Antibody Fv design against a Mycetocola ArsR family transcriptional regulator

The target was an ArsR family transcriptional regulator from Mycetocola, possibly a single domain of it: MLTIASRVDVMNRLGRAMADPTRSRILMMLLDAPSYPAVLSRELELTRSNVSNHLSCLRDCGIVVAEPEGRQTRYEIADPHLTAALNMLVEITLAVDENAACIDPACAVPGCCEPGADA

The starting Fv, with heavy chain (HC) and light chain (LC) each numbered sequentially, was: VH: QVQLQESGPGLVAPSQSLSITCTVSGFLLELADMNWVRQPPGKGLEWLGMIRGNGDTDYNSALKSRLSISKDNSKSQVFLKMNSLHTDDTARYYCARLYKYAFDYWGQGTTLTVSS VL: DIVLTQSPASLSASVGETVTITCRASGNIDKKLAWYQQKQGKSPQLLVYYADILADGVPSRFSGSGSGTQYSLKINSLQPDDFGSYYCQHSDGKLSTFGGGTKLEIK

All structures and binding outcomes here are computed predictions, and none has been checked by experiment.

In step 1, the HC Lys100Gln variant was built from the starting design and was predicted to be a much stronger binder. In CDR-H3, the lysine had formed a salt bridge with target Glu76, hydrogen-bonded to the Ile77 backbone and rested against Pro80. Glutamine kept only the Pro80 contact, but lay against target Thr83 and hydrogen-bonded to it. Elsewhere, HC Arg97 gained a hydrogen bond to the target Asp32 backbone, HC Leu31 reached target Ala33, and HC Tyr99 settled against target Leu31. A shorter, neutral amide may have let the loop sit more snugly. This variant became the incumbent.

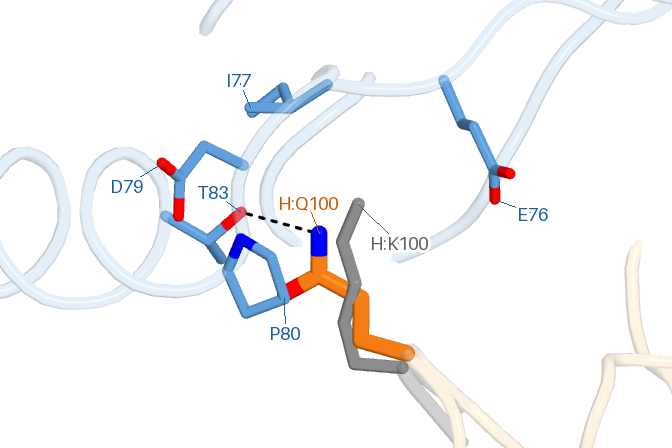
HC Lys100Gln near target Glu76, Ile77, Pro80 and Thr83, with the old side chain gray, the new one orange and target residues blue. Only one of the repeated predictions is pictured each time, with dashes for its possible hydrogen bonds; some don't hold up in repeat predictions, and the text doesn't count them.

In step 2, HC Leu31Tyr appeared to leave predicted affinity much lower. The CDR-H1 leucine had lain across target Ala33, Ser35 and Tyr36, in a loop, and Val39, in the following helix. Tyrosine retained only Tyr36 and Val39, and its large ring was probably a poor fit for the space. The incumbent stayed.

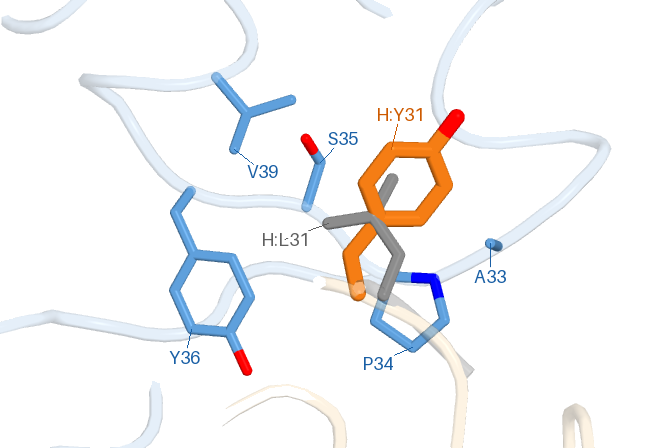
HC Leu31Tyr beside target Ala33, Ser35, Tyr36 and Val39.

In step 3, the model suggested that HC Arg52Thr + Tyr99Leu greatly hindered recognition of the target. In CDR-H2, Arg52 had made salt bridges with target Glu67 and Glu69, while lying near the like-charged Arg74. In CDR-H3, Tyr99 had covered target Leu31 through Pro34 and hydrogen-bonded to the backbone of Leu30 and Leu31. Threonine lacks the charge and leucine lacks the ring and hydroxyl, but the variant could not be placed reliably on the target, and the two effects could not be separated. It was dropped.

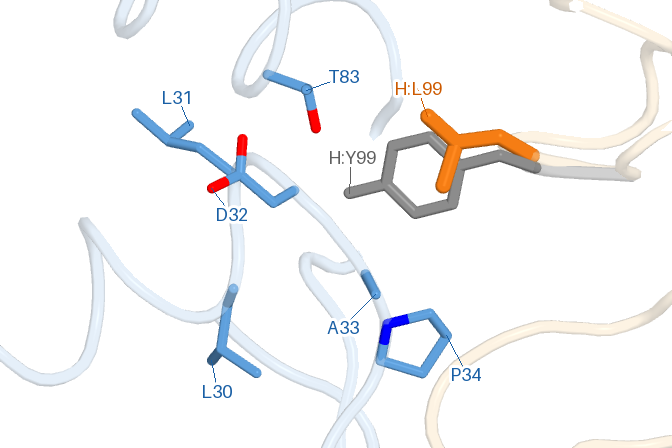
HC Tyr99Leu, overlaid on the earlier design's pose, with target Leu30 through Pro34.

Step 4 gave mutant HC Tyr99Asn, whose predicted binding was sharply diminished. Asparagine only grazed target Asp32 and Pro34 and made none of the tyrosine's backbone hydrogen bonds. The contacts of HC Leu31 with target Ala33 and of HC Arg97 with target Asp32 also disappeared. Polarity alone was apparently not enough: the ring seemed to supply both a broad surface and the reach to put a hydroxyl at the end of the target helix. Tyr99 was kept.

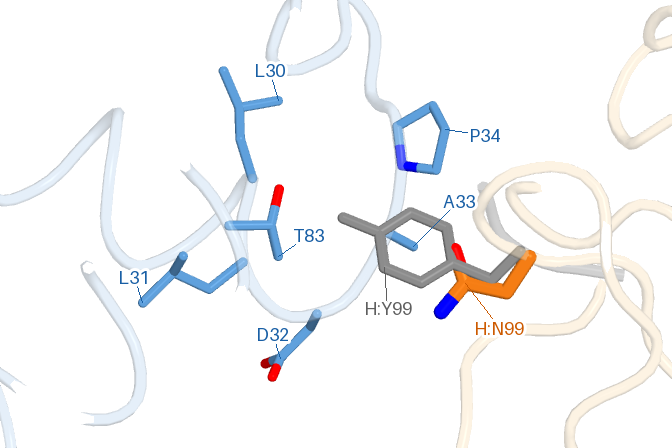
HC Tyr99Asn with target Leu30 through Pro34 and Thr83.

In step 5, the LC Ile53Gln form was predicted to perform far worse than the incumbent. The CDR-L2 isoleucine had sat against target Pro80 and His81, at the start of a helix. Glutamine touched and hydrogen-bonded to His81 but left Pro80, which LC Tyr49 now contacted, and HC Asn54 lost its close fit against target Glu69. The new hydrogen bond probably could not make up for a branched, nonpolar side chain covering the proline ring. Ile53 remained.

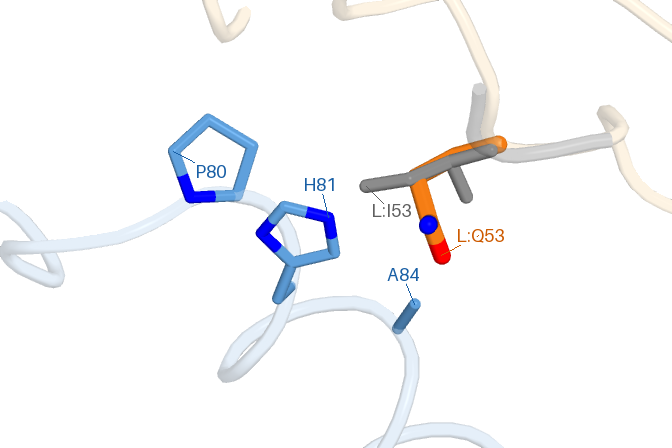
LC Ile53Gln near target Pro80, His81 and Ala84.

In step 6, the HC Arg52Lys + Asn54Ser variant was built from the incumbent and was computed to be neither stronger nor weaker. Lysine lay against target Glu69 without the arginine's salt bridges and was still near target Arg74. Serine, like asparagine, touched and hydrogen-bonded to Glu69, and it added a backbone hydrogen bond to that residue. HC Asp56 also gained a hydrogen bond to the target Gly70 backbone. Gains and losses may have cancelled, and the pair was not adopted.

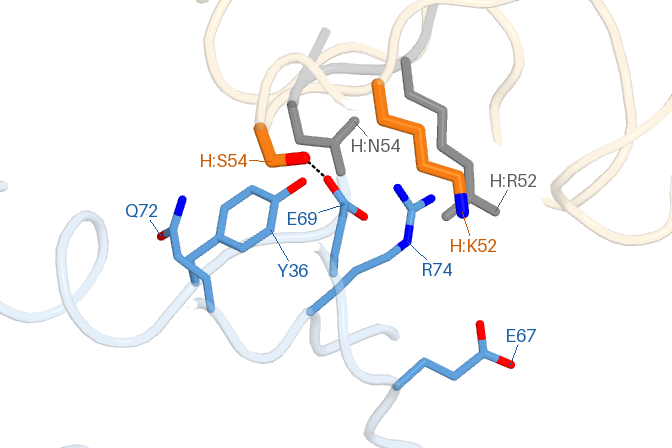
HC Arg52Lys + Asn54Ser near target Glu67, Glu69 and Arg74.

In step 7, HC Asp33Leu seemed to leave expected affinity far lower. The CDR-H1 aspartate had formed a salt bridge with Arg74, on a target strand, whereas leucine merely leaned against it. HC Arg52 gained contact with target Glu69, but HC Asn54 lost its hydrogen bond there, and the HC Leu31 contact with target Ala33 and the HC Arg97 bond to target Asp32 went as well. Covering a positive charge with no partner was the likely cost. The incumbent was unchanged.

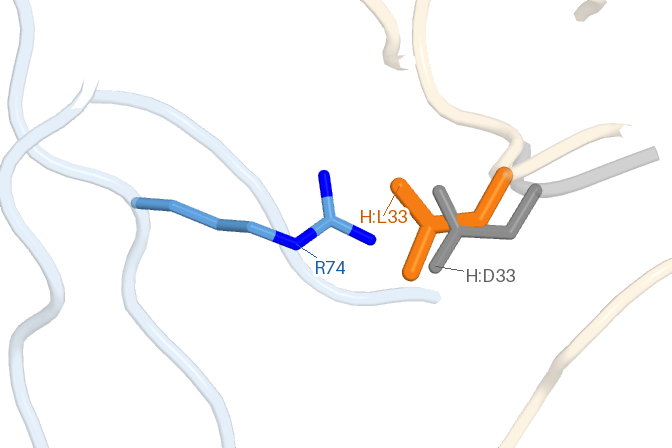
HC Asp33Leu beside target Arg74.

In step 8, modelling suggested that HC Leu31Tyr + Arg97Asp severely hindered recognition. No dependable pose emerged, so the new contacts were unknown. Tyr31 had already fared badly alone, while Asp97 put a short acid in place of the CDR-H3 arginine that had hydrogen-bonded to the backbone of target Asp32, itself acidic. Its share of the loss could not be judged, and neither mutation was kept.

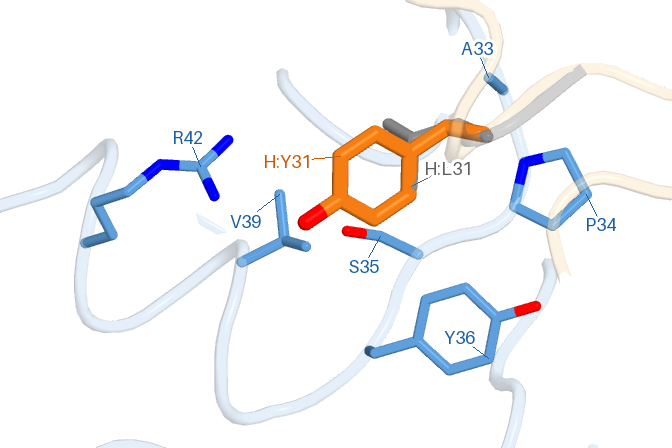
HC Leu31Tyr, superposed on the earlier design's pose, near target Ala33, Ser35, Tyr36 and Val39.

Step 9 gave mutant HC Leu31Pro, with enhanced predicted binding. Proline kept the contacts with target Ser35, Tyr36 and Val39 and gave up Ala33. Around it, HC Glu30 came against target Val39, HC Arg52 came against target Arg74, and HC Asn54 gained a backbone hydrogen bond to target Tyr36. Tyrosine had also lost Ala33, so that contact did not seem decisive. More likely, a compact ring that restrains the backbone let the neighbouring residues approach. This variant became the incumbent.

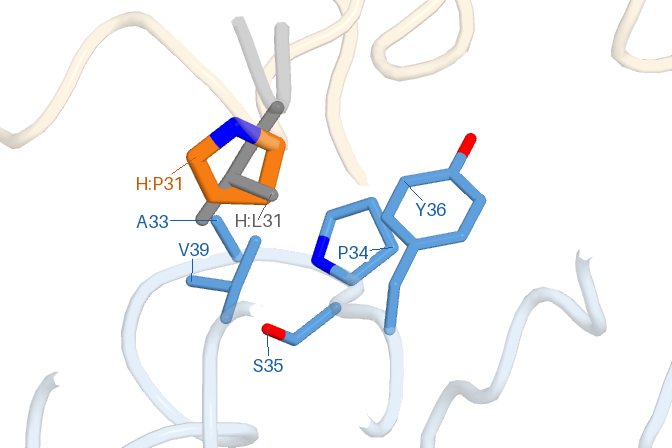
HC Leu31Pro with target Ala33, Ser35, Tyr36 and Val39.

In step 10, the HC Glu30Gly form performed worse than the incumbent in the prediction. The CDR-H1 glutamate had lain against Val39 and formed a salt bridge with Arg42, both on the same target helix. Glycine made no lasting contact. Losing the charge pair and the side-chain surface plausibly explained the decline, and glycine may also have loosened the loop. Glu30 was retained.

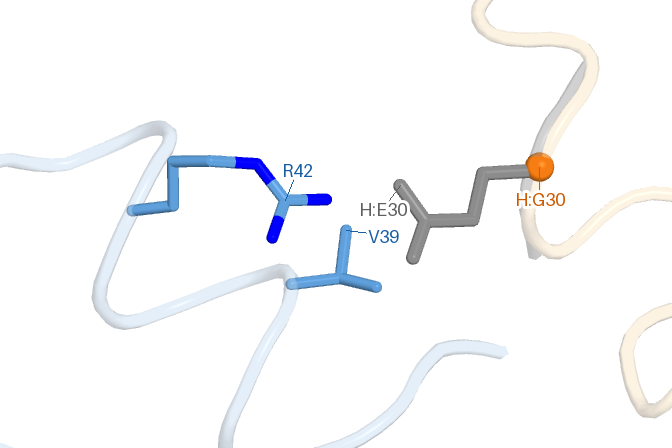
HC Glu30Gly near target Val39 and Arg42.

In step 11, the HC Arg97Ile variant was made from the incumbent and was predicted to be a much weaker binder. Isoleucine has no side-chain donor to replace the arginine's hydrogen bond to the target Asp32 backbone, and the model found no convincing placement for the variant. The starting design had lacked that bond too, so the arginine may also have mattered for its charge or for the shape of CDR-H3. The mutation was discarded.

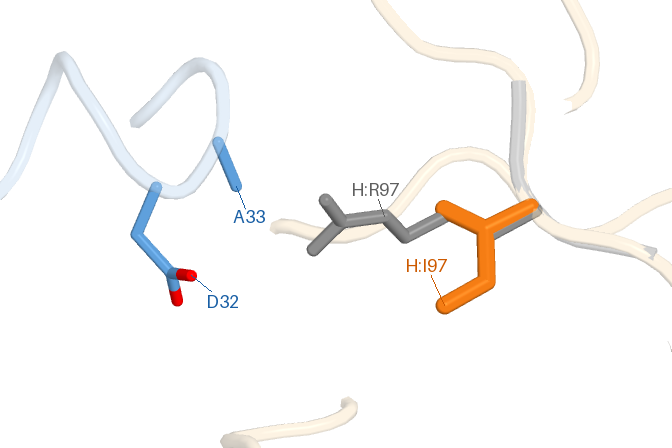
HC Arg97Ile, laid over the earlier design's pose, with target Asp32 and Ala33.

In step 12, HC Asp58Asn + Arg97Ile appeared to leave modelled affinity much lower. Asp58, in CDR-H2, had made no persistent contact with the target, and the pose was again too uncertain to read. Arg97Ile alone had produced a similar result, so it was probably responsible, and removing the charge at HC position 58 brought no evident rescue. The incumbent stood.

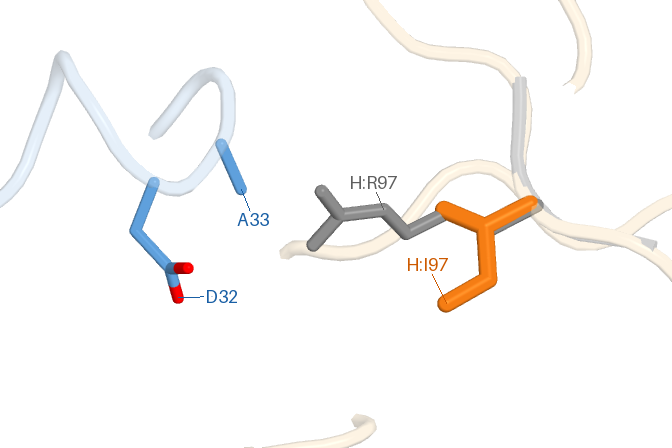
HC Arg97Ile, placed on the earlier design's pose, beside target Asp32 and Ala33.

In step 13, the model suggested that HC Arg52His hindered recognition. The arginine had paired with target Glu67 and Glu69 and rested against Arg74, while the shorter, mostly neutral histidine held no contact. Since lysine had been tolerated alongside Ser54 without those salt bridges, the position seemed to favor a long, basic side chain more than any particular charge pair. Arg52 stayed.

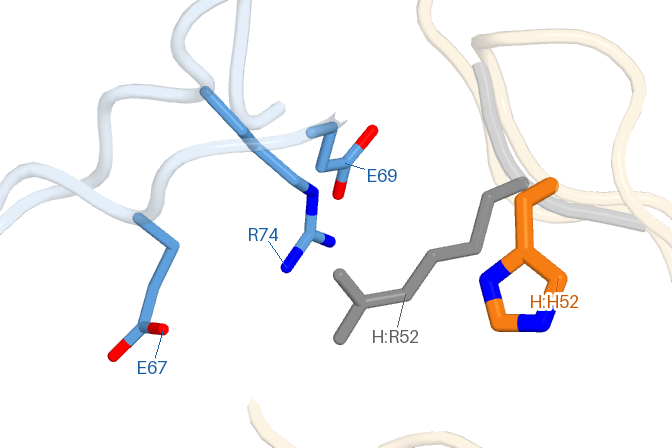
HC Arg52His near target Glu67, Glu69 and Arg74.

Step 14 gave mutant HC Asp33Glu + Asn54Ser, and its computed binding was enhanced. The longer glutamate kept the salt bridge with target Arg74 and reached Pro34, though it came near the like-charged Glu69. Serine kept the contact and hydrogen bond with target Glu69 and added a backbone hydrogen bond to it. It left target Tyr36, where HC Gly53 took over the backbone hydrogen bonding. HC Arg52 lost its salt bridges but was also relieved of its closeness to target Arg74. Neither mutation was tried alone, so the credit belonged to the pair, which was carried into the new incumbent.

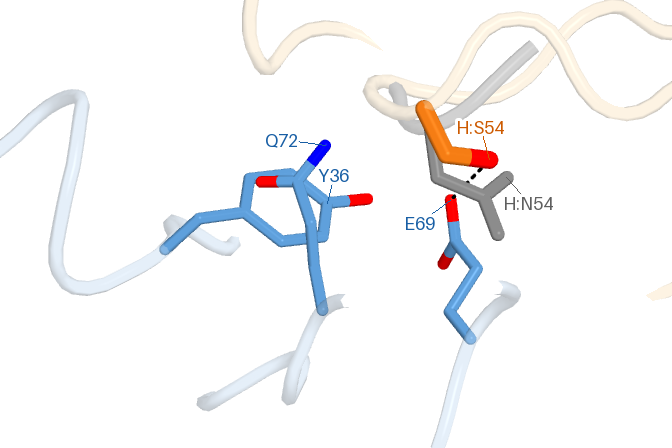
HC Asn54Ser with target Tyr36, Glu69 and Gln72.

In step 15, the HC Arg52Tyr + Ser54Asp form was expected to perform far worse than the incumbent. Arginine had lain against target Glu69, which tyrosine only brushed. Aspartate still touched Glu69 but traded the serine's hydrogen bonds for a close approach of two negative charges. HC Gly53 lost its bond to target Tyr36, and HC Asp56 was no longer near Glu69. Removing a base and adding an acid beside a glutamate probably caused repulsion, although the two mutations were not separated. Both were dropped.

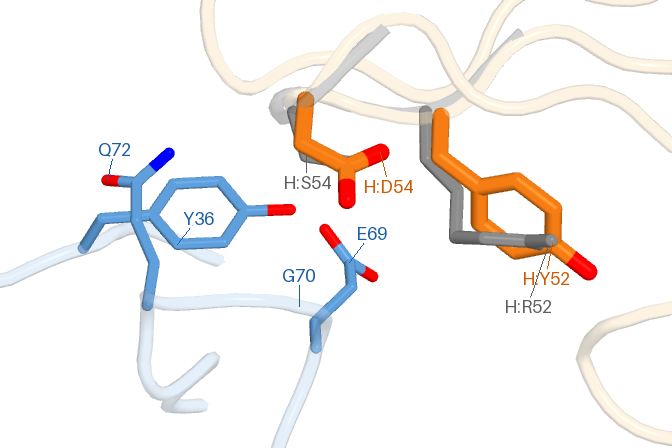
HC Arg52Tyr + Ser54Asp near target Tyr36, Glu69, Gly70 and Gln72.

In step 16, the LC Leu33Val variant was built from the incumbent and was predicted to bind about as well. Neither side chain at this CDR-L1 position held a contact with the target, so a modest change in nonpolar size presumably left the interface undisturbed. The incumbent was retained.

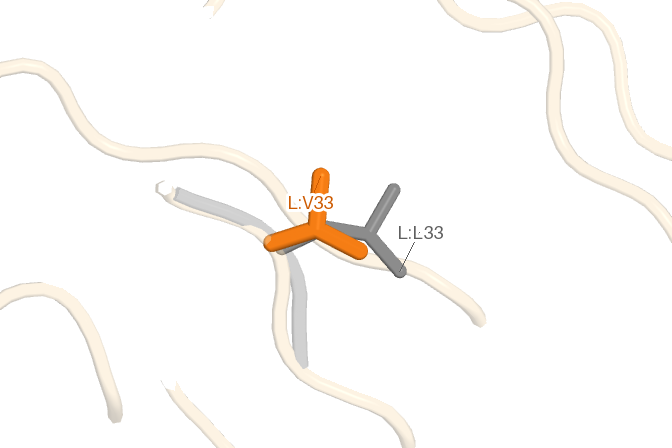
LC Leu33Val, with no target residue close enough to be drawn.

The best design overall came from step 14 and carried HC Leu31Pro + Asp33Glu + Asn54Ser + Lys100Gln. It was predicted to bind far better than the starting Fv, with a confidently modelled interface.

Its sequence was: VH: QVQLQESGPGLVAPSQSLSITCTVSGFLLEPAEMNWVRQPPGKGLEWLGMIRGSGDTDYNSALKSRLSISKDNSKSQVFLKMNSLHTDDTARYYCARLYQYAFDYWGQGTTLTVSS VL: DIVLTQSPASLSASVGETVTITCRASGNIDKKLAWYQQKQGKSPQLLVYYADILADGVPSRFSGSGSGTQYSLKINSLQPDDFGSYYCQHSDGKLSTFGGGTKLEIK

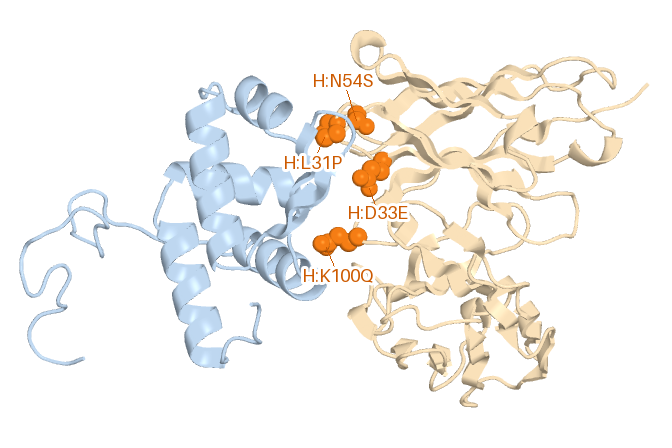
The final complex, with the target pale blue, the binder pale orange and the side chains that differ from the start as orange spheres.

The predictions favored an interface carried mainly by the heavy chain. In CDR-H3, they favored tyrosine at HC 99 across target Leu30 through Pro34, arginine at HC 97 by the target Asp32 backbone, and neutral glutamine over lysine at HC 100 beside target Pro80 and Thr83. In CDR-H1, they favored acids at HC 30 and 33 to pair with target Arg42 and Arg74, and compact proline at HC 31 against target Ser35, Tyr36 and Val39. Around target Glu69, they favored a long, basic residue at HC 52 and a small, neutral hydrogen-bonding one at HC 54. On the light chain, Tyr50 and Ile53 covered target Pro80 and His81, with nonpolar isoleucine preferred to glutamine at LC 53. The predictions argued against a bulky aromatic at HC 31, removing either CDR-H1 acid, replacing HC Arg97 or Tyr99 with shorter side chains, and making CDR-H2 more negative next to target Glu69.